The surface this nanobody covers is mostly helical, a patch of isoleucine, histidine, tryptophan and valine side chains with several glutamates around it. It belongs to a DUF4375 domain-containing protein from an Actinomycetales bacterium.

Target sequence: MPDLDATEVWDRAIEYLADGLPEDAGYGDRHLTEALSVNGAIEANGMEQVFEAHDLAEAIIAFHWFGLVDVAEFLEEAPSRIGTNLDEDEEEDASNEYYDLEVVDRLAEALEEKLETNPEAFLPL

Starting nanobody: QVQLQESGGGLVQAGGSLRLSCAASGSVSNIKLMDWDRQAPGKQRELVATITSSGLAYYADSVKGRFTISRDNAKNTVYLQMNSLKPEDTAVYYCNAMVETSSGRLEDYWGQGTQVTVSS

The predicted pose of the binder on its target:
């Protein structure tokens, strides 16, 4: 679709984090917004806080939908494998595992692909 | 490499129920998501529901609370239980499997579709 630019769709999803997802948002917009929400929470607050504060199910589905299967599987496994009440070394290790996935760059590439294959999933610009 | 066979469509009165099935065969171990989509005459195909291999589910807003997606891992079969059907649910329903390639990308495989018609 010539109307859909990845940078603009991405920036719109960032605005949705602050303003809320509109009722007429596409299912791709919802998936992108949820993935960015969890990523931002991890970057800002660390892994343990996210396990305690977030229901990860929608993010896990979103990462699968974008084809980031390893990210989705990491988030699904992490609460039980890594747990809570982490000391500093355990928190650092968990954070490094997450950062090694390079989520933001890979999500941006996946968005470009989804705009080509599933433009209907996103609200027109 | 993945073959999908839908069944369970038909004619039903508004307020009724149907259960769609989608049986997967072939290289099923690489399936990461299965979807139900639908397309009414003259409209774009839309996502209805998604389920992961672990059973996590997503639903379009138009069907939340009325439709339930589930899976039977032993049969490699995904179901869509459709309750409280409305005439606007009339469409061809397609099963989709998203299969992970060796590069980590997902490739789509589609069934042939099954007609659901809801009369008022």
């Amino acid at each position: 679709m010539p109307d859909l630019d990845a940078t603009e769709v991405w920036d719109r999803a960032i605005e949705y984090l602050a303003d809320g997802l509109p009722e007429d948002a596409g299912y791709g917009d919802r998936h992108l917004t949820e993935a960015l929400s969890v990523n931002g929470a991890i970057e800002a607050n660390g892994m343990e806080q996210v396990f305690e504060a977030h229901d990860l199910a929608e993010a896990i589905i979103a990462f699968h939908w974008f084809g980031l299967v390893d990210v989705a599987e990491f988030l699904e496994e992490a609460p039980s494998r890594i747990g809570t009440n982490l000391d500093e070394d355990e928190e650092e290790d968990a954070s490094n595992e997450y950062y090694d996935l390079e989520v933001v760059d890979r999500l941006a590439e996946a968005l470009e692909e989804k705009l080509e294959t599933n433009p209907e999933a996103f609200l027109p610009l | 490499q993945v073959q999908l066979q839908e069944s369970g469509g038909g004619l039903v009165q508004a307020g009724g129920s149907l259960r769609l099935s989608c049986a997967a065969s072939g290289s099923v171990s690489n399936i990461k998501l299965m979807d139900w989509d639908r397309q009414a005459p003259g409209k774009q195909r839309e996502l209805v529901a998604t389920i992961t291999s672990s059973g996590l589910a997503y639903y379009a807003d138009s069907v939340k609370g009325r439709f339930t997606i589930s899976r039977d891992n032993a049969k490699n079969t995904v179901y869509l239980q459709m309750n409280s059907l409305k005439p606007e649910d009339t469409a061809v329903y397609y099963c989709n499997a998203m299969v992970e390639t060796s590069s980590g990308r997902l490739e789509d495989y589609w069934g042939q579709g099954t007609q659901v018609t809801v009369s008022s």

All structures and outcomes here come from prediction, and none reflects a measured affinity. Numbering runs sequentially along each chain, without an antibody scheme. Each variant is made from, and compared with, the best design so far, called the parent sequence.

The first variant has isoleucine in place of Thr52, a CDR2 residue resting against the target's His64. It ranks lower and is dropped. Isoleucine still meets His64, so the contacts leave the loss unexplained, though the site may prefer a smaller or more polar side chain.

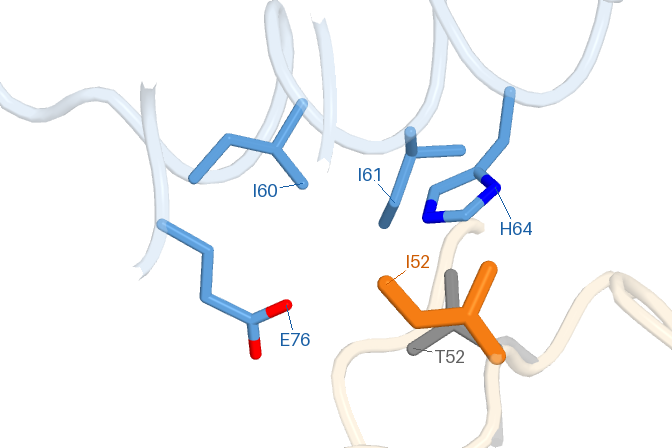
Isoleucine (orange) in place of Thr52 (gray), with target residues Ile60, Ile61, His64 and Glu76 in blue. These views use one predicted model apiece and draw its polar contacts as dashes; the text goes by what most predictions agree on, which may be fewer bonds.

Next come threonine in place of Ala57, which grazes the target's Ile61, and histidine in place of Met98, which lies against the target's Trp65 from CDR3. The pair comes out behind in the prediction. Threonine stays as marginal as alanine, while histidine only brushes Trp65, so looser packing on the tryptophan is a plausible cause.

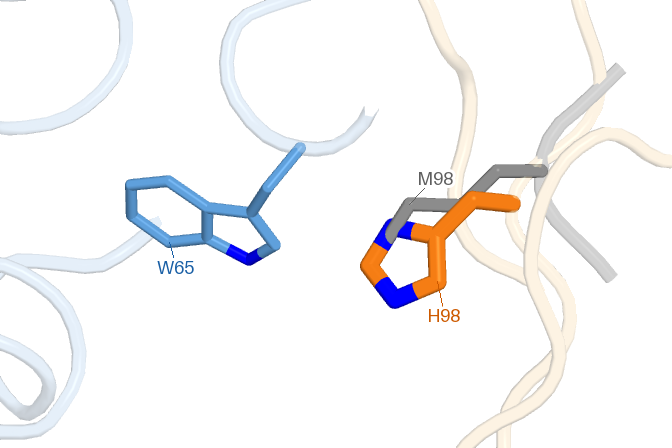
Histidine in place of Met98, beside the target's Trp65.

Another variant puts phenylalanine in place of both Leu33 and Tyr58. The CDR1 leucine covers the target's His64 and Trp65, and the CDR2 tyrosine its Arg30, His31 and Ile61. The calculation strongly disfavors this and finds no reliable docking arrangement. A ring may be too bulky at 33, but the loss of the tyrosine hydroxyl could also matter.

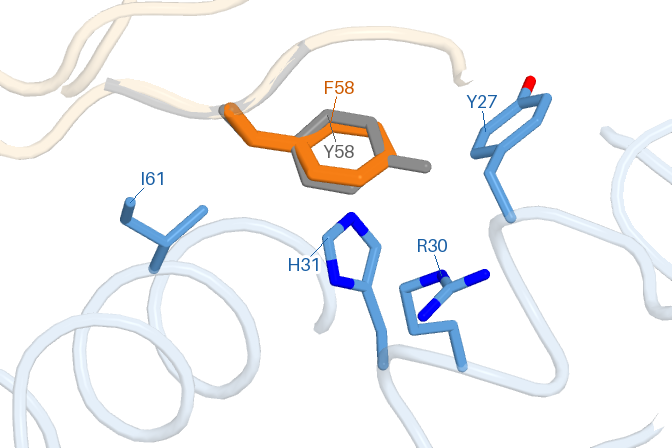
Phenylalanine in place of Tyr58, overlaid on the parent pose near target Tyr27, Arg30, His31 and Ile61.

Glycine in place of Arg105 alters a CDR3 residue that forms a salt bridge with the target's Glu113. This is predicted to impair binding. Glycine makes no lasting contact, and elsewhere the binder's Leu56 loses target Ile61 while its Tyr58 picks up target Glu58. The missing charge pair is the likeliest reason, perhaps compounded by a floppier loop.

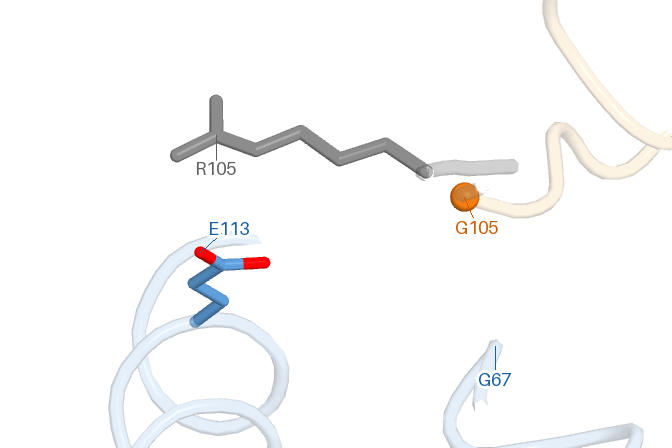
Glycine in place of Arg105, with the target's Gly67 and Glu113.

Proline in place of Leu56 changes the CDR2 side chain that sits on the target's Ala57, Ile60 and Ile61. The variant ranks far lower and cannot be placed on the target with confidence. Proline probably fails to cover this hydrophobic patch, and its constrained backbone may distort the loop.

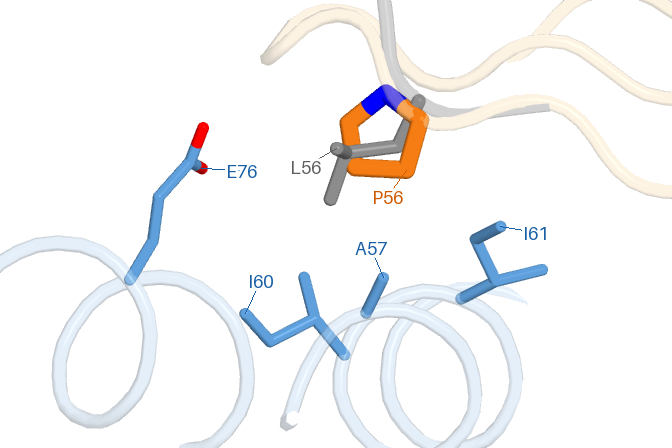
Proline in place of Leu56, overlaid on the parent pose near target Ala57, Ile60, Ile61 and Glu76.

Still on the starting sequence, a variant combines glutamate in place of Tyr58, valine in place of Leu106 and glutamine in place of Asp108. The tyrosine meets target Arg30, His31 and Ile61, the leucine meets target Gly67, and the aspartate has no regular partner. The combination is favored by the calculation and becomes the parent sequence. Val106 keeps the Gly67 contact, and Gln108 hydrogen-bonds to the target's Asn118. That bond may outweigh the awkward placement of the binder's new Glu58 near the target's own Glu58, although no substitution is tested alone.

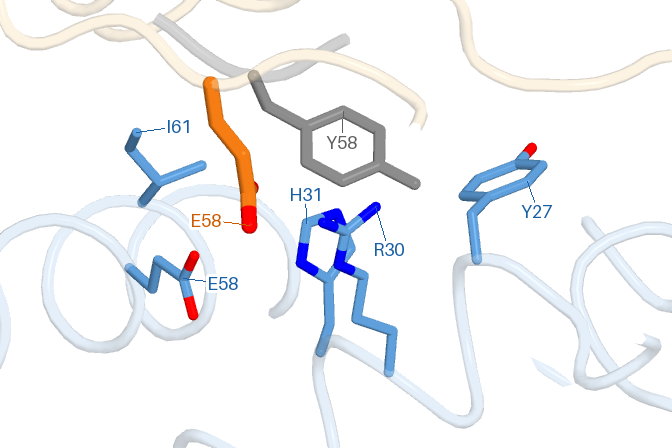
Glutamate in place of Tyr58, among target Tyr27, Arg30, His31, Glu58 and Ile61.

Threonine in place of Ala57, at the fringe of the target's Ile61, now appears by itself. The ranking is essentially unchanged, and alanine stays. Threonine again just grazes Ile61, while binder Asp61 loses its salt bridge to target Arg30 and binder Met98 eases off Trp65. This points toward histidine as the cause of the earlier pair's loss, though the parent differs.

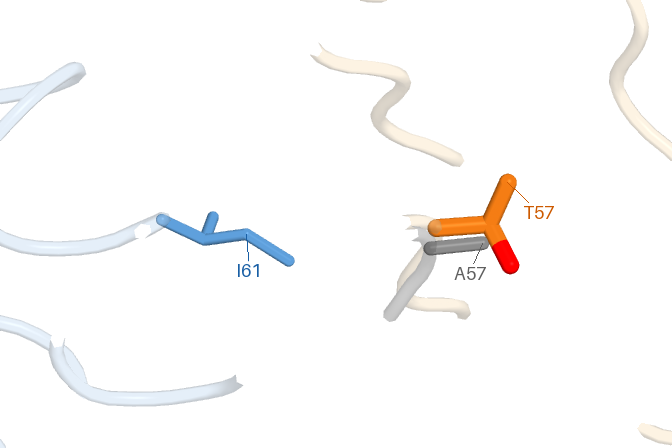
Threonine in place of Ala57, next to the target's Ile61.

Glycine in place of Asn30 and threonine in place of Ser103 change CDR1 and CDR3 positions that make no consistent contact with the target. The variant ranks higher, and both are carried forward. Neither new residue engages the target either, so any explanation, such as a change in loop shape, is conjecture.

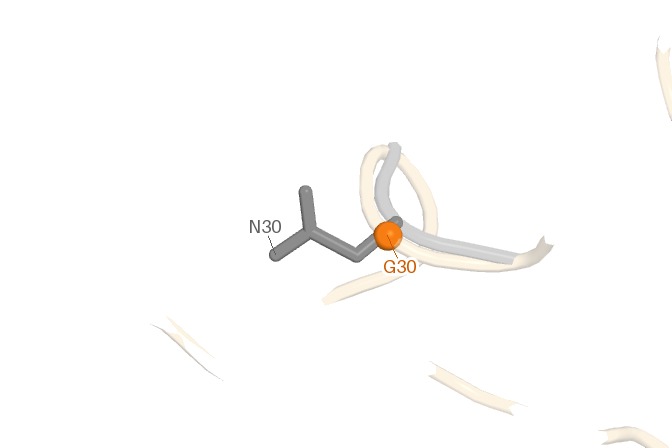
Glycine in place of Asn30, with no target residue near enough to draw.

The next variant pairs phenylalanine in place of Leu33, the partner of target His64 and Trp65, with proline in place of Leu56, the partner of target Ala57, Ile60 and Ile61. It comes out far behind in the prediction, with no dependable pose. Proline has done as much alone, so the effect of phenylalanine remains unresolved.

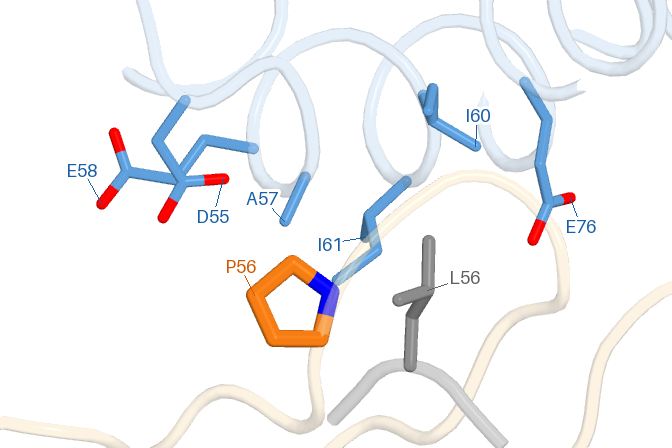
Proline in place of Leu56, superposed on the parent pose near target Ala57, Ile60 and Ile61.

Aspartate in place of Thr50 puts a charge on a CDR2 residue that leans on the target's Ile61. It is predicted to impair binding severely. The nanobody shifts, and Asp50 hydrogen-bonds to target His64. Although the two Glu58 side chains separate, burying a carboxylate near an isoleucine probably costs more than these changes return.

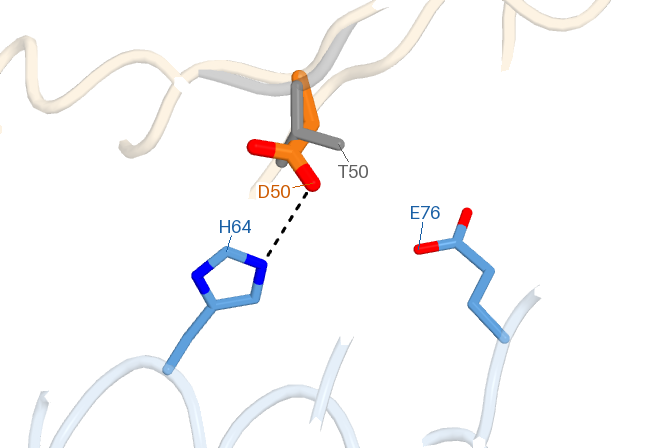
Aspartate in place of Thr50, with the parent laid onto the new pose beside target His64 and Glu76.

Three substitutions then arrive together: leucine in place of Lys32, tryptophan in place of Asp35 and valine in place of Glu100. On the target, the lysine pairs with Glu73 and lies along His64 and Val69, the aspartate skims Trp65, and the glutamate touches Val69. The variant ranks far lower, and its placement is uncertain. The lost salt bridge and the bulk of tryptophan are both reasonable suspects.

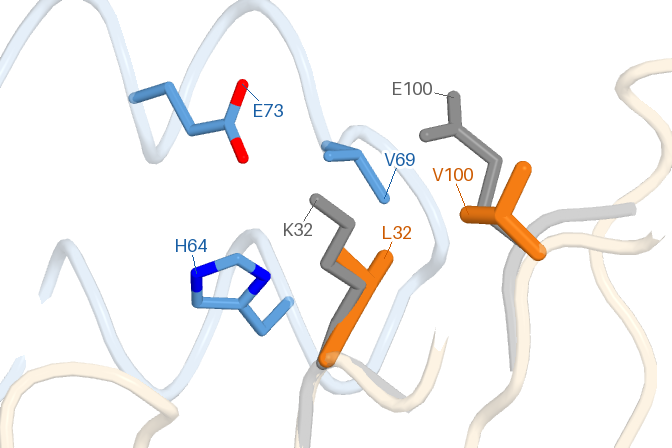
Leucine in place of Lys32 and valine in place of Glu100, overlaid on the parent pose near target His64, Val69 and Glu73.

Glutamine in place of Glu100 keeps the size of the side chain on target Val69 and removes its charge. This is predicted to improve binding and enters the parent sequence. The Val69 contact persists, and the target's Arg30 gains a salt bridge from binder Glu58 and a hydrogen bond from the backbone of binder Tyr59. A neutral amide probably suits this acidic surface better than another carboxylate.

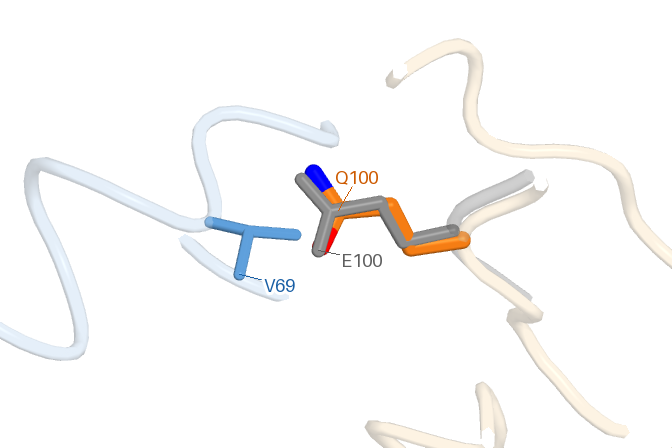
Glutamine in place of Glu100, against the target's Val69.

Another variant has arginine in place of Lys32, valine in place of Leu33 and arginine in place of Glu58. The lysine and leucine together engage target His64, Trp65, Val69 and Glu73, while the glutamate pairs with target Arg30 close to target Glu34 and Glu58. The calculation strongly disfavors the set and yields no convincing complex. CDR1 may be sensitive even to conservative changes, or Arg30 may repel the new Arg58.

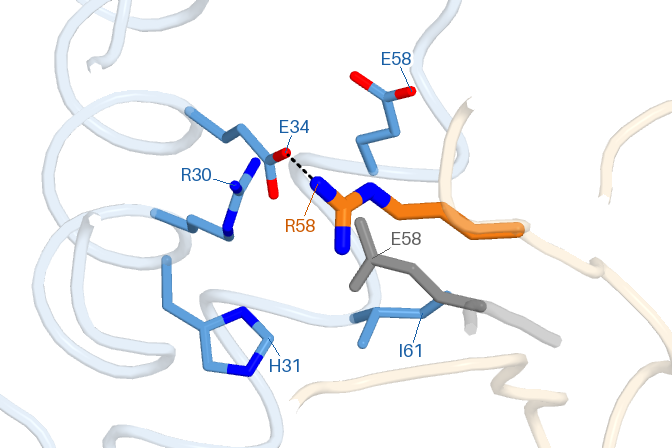
Arginine in place of the binder's Glu58, with target Arg30, His31, Glu34, Glu58 and Ile61.

Threonine in place of Met34, which has no stable target contact, comes with histidine in place of Met98, which by now only skims target His64, Trp65 and Lys114. The variant comes out ahead in the prediction, and both substitutions are kept. His98 now settles against Trp65, which it only brushed in the earlier variant. Its fit seems to depend on its surroundings, whether Thr34 or the substitutions adopted in between.

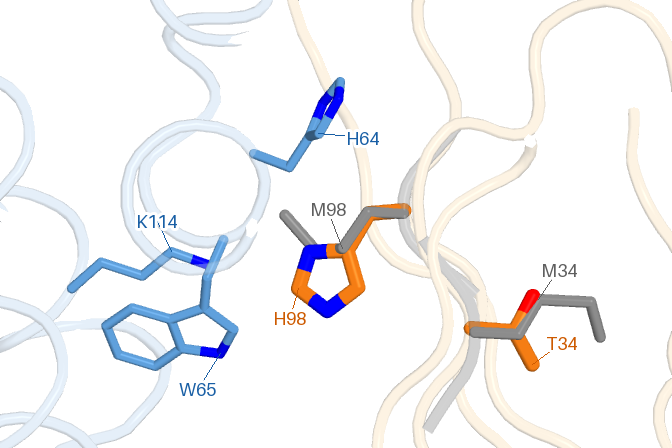
Histidine in place of Met98 and threonine in place of Met34, with target His64, Trp65 and Lys114.

Serine in place of Gln100 shortens the side chain resting on the target's Val69. It ranks far lower. Serine scarcely reaches the valine, and binder Lys32 comes away from target His64. Since glutamate and glutamine both reach Val69, this position appears to need length as well as neutrality.

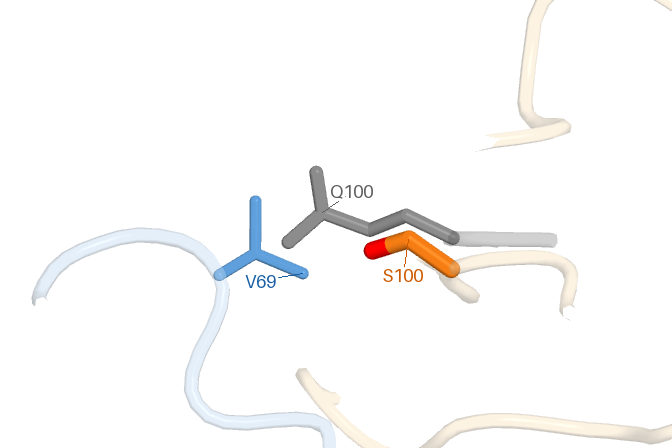
Serine in place of Gln100, near the target's Val69.

Methionine in place of Asp35, at the edge of target Trp65, is combined with glutamine in place of Ser54, which hydrogen-bonds to target Glu76. The pair is heavily disfavored by the calculation. Met35 presses on Trp65 and binder Glu58 on target Ile61, but Gln54 meets Glu76 without the hydrogen bond. Binder Lys32 and Thr52 also lose His64 and Ile61, respectively. The added packing apparently cannot repay these losses.

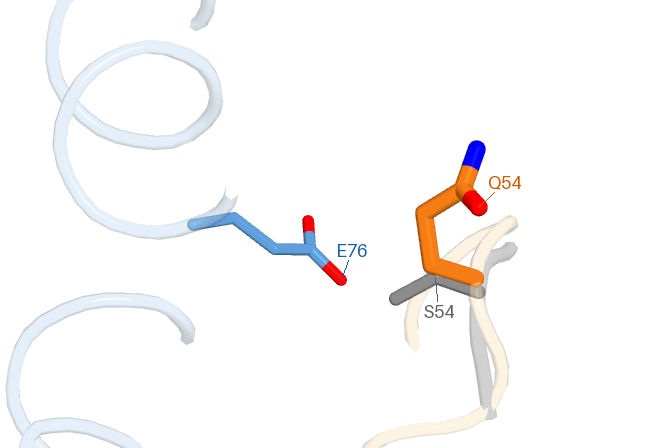
Glutamine in place of Ser54, beside the target's Glu76.

Leucine in place of Ser54 again replaces the hydroxyl bonded to target Glu76, this time with lysine in place of Glu58, the binder residue near the target's Glu58. The variant comes out behind in the prediction. Lys58 forms a salt bridge with target Glu34 and lies against target Glu58, while Leu54 touches Glu76 but cannot bond to it. Covering that carboxylate with a nonpolar group may outweigh the better charge match.

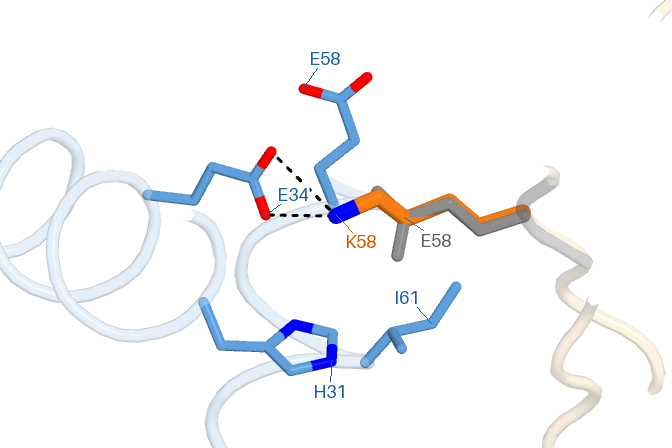
Lysine in place of the binder's Glu58, with target His31, Glu34, Glu58 and Ile61.

A further variant carries asparagine in place of Lys32, methionine in place of Leu56 and alanine in place of Val106. On the target, the lysine engages His64, Val69 and Glu73, the leucine covers Ala57, Ile60 and Ile61, and the valine meets Gly67. It ranks far lower. Met56 covers the same patch, but Ala106 hardly reaches Gly67, and Asn32, while keeping Val69, trades the salt bridge for hydrogen bonds to His64. Binder His98 and Gln108 gain hydrogen bonds to target Lys114 and Thr117, respectively, which seemingly do not make up for the lost charge pair and packing.

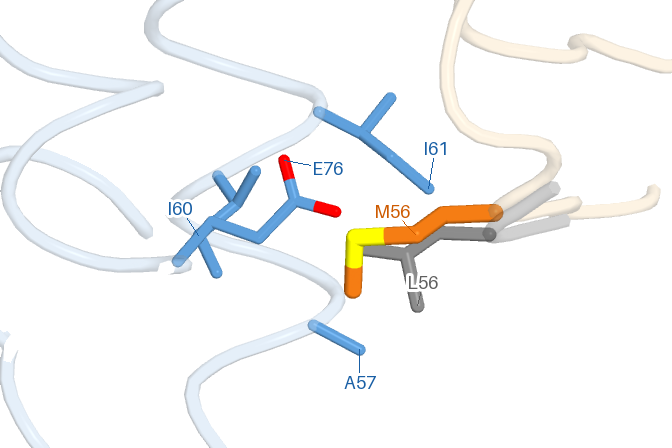
Methionine in place of Leu56, with target Ala57, Ile60, Ile61 and Glu76.

The best design overall carries Gly30, Thr34, Glu58, His98, Gln100, Thr103, Val106 and Gln108. It ranks far higher than the starting nanobody, and its interface is predicted with confidence.

Its sequence: QVQLQESGGGLVQAGGSLRLSCAASGSVSGIKLTDWDRQAPGKQRELVATITSSGLAEYADSVKGRFTISRDNAKNTVYLQMNSLKPEDTAVYYCNAHVQTSTGRVEQYWGQGTQVTVSS

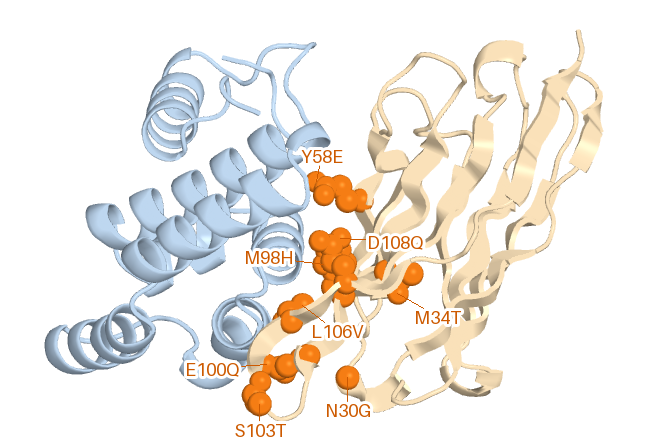
The final complex, with the target in pale blue, the binder in pale orange and side chains that differ from the start as orange spheres.

The predictions favor a binder that covers the target's central patch with side chains of moderate size: Leu56 on Ala57, Ile60 and Ile61, Thr50 and Thr52 around Ile61 and His64, and Leu33 on His64 and Trp65. His98 can join in on Trp65, depending on the surrounding sequence, and position 100 does best with a long, neutral glutamine reaching Val69.

Around that patch, they favor positive charges and hydrogen-bond donors facing the target's glutamates: binder Lys32 with Glu73, Ser54 with Glu76, Arg105 with Glu113 and the untested framework Arg45 with Glu120. Of these, only Arg105 is probed alone. Val106 on target Gly67 and Gln108 on target Asn118 extend the interface, though their support comes from combined substitutions. Position 58 is unsettled, since it faces both charges and its salt bridge to Arg30 is absent from the final model.

The calculation argues against proline at 56, aspartate at 50, isoleucine at 52, and trimming 100 to serine or 105 to glycine. Every variant that replaces Lys32, Leu33 or Ser54 also ranks lower, always alongside other substitutions, so keeping them is the cautious choice, even where a variant offers new contacts in exchange.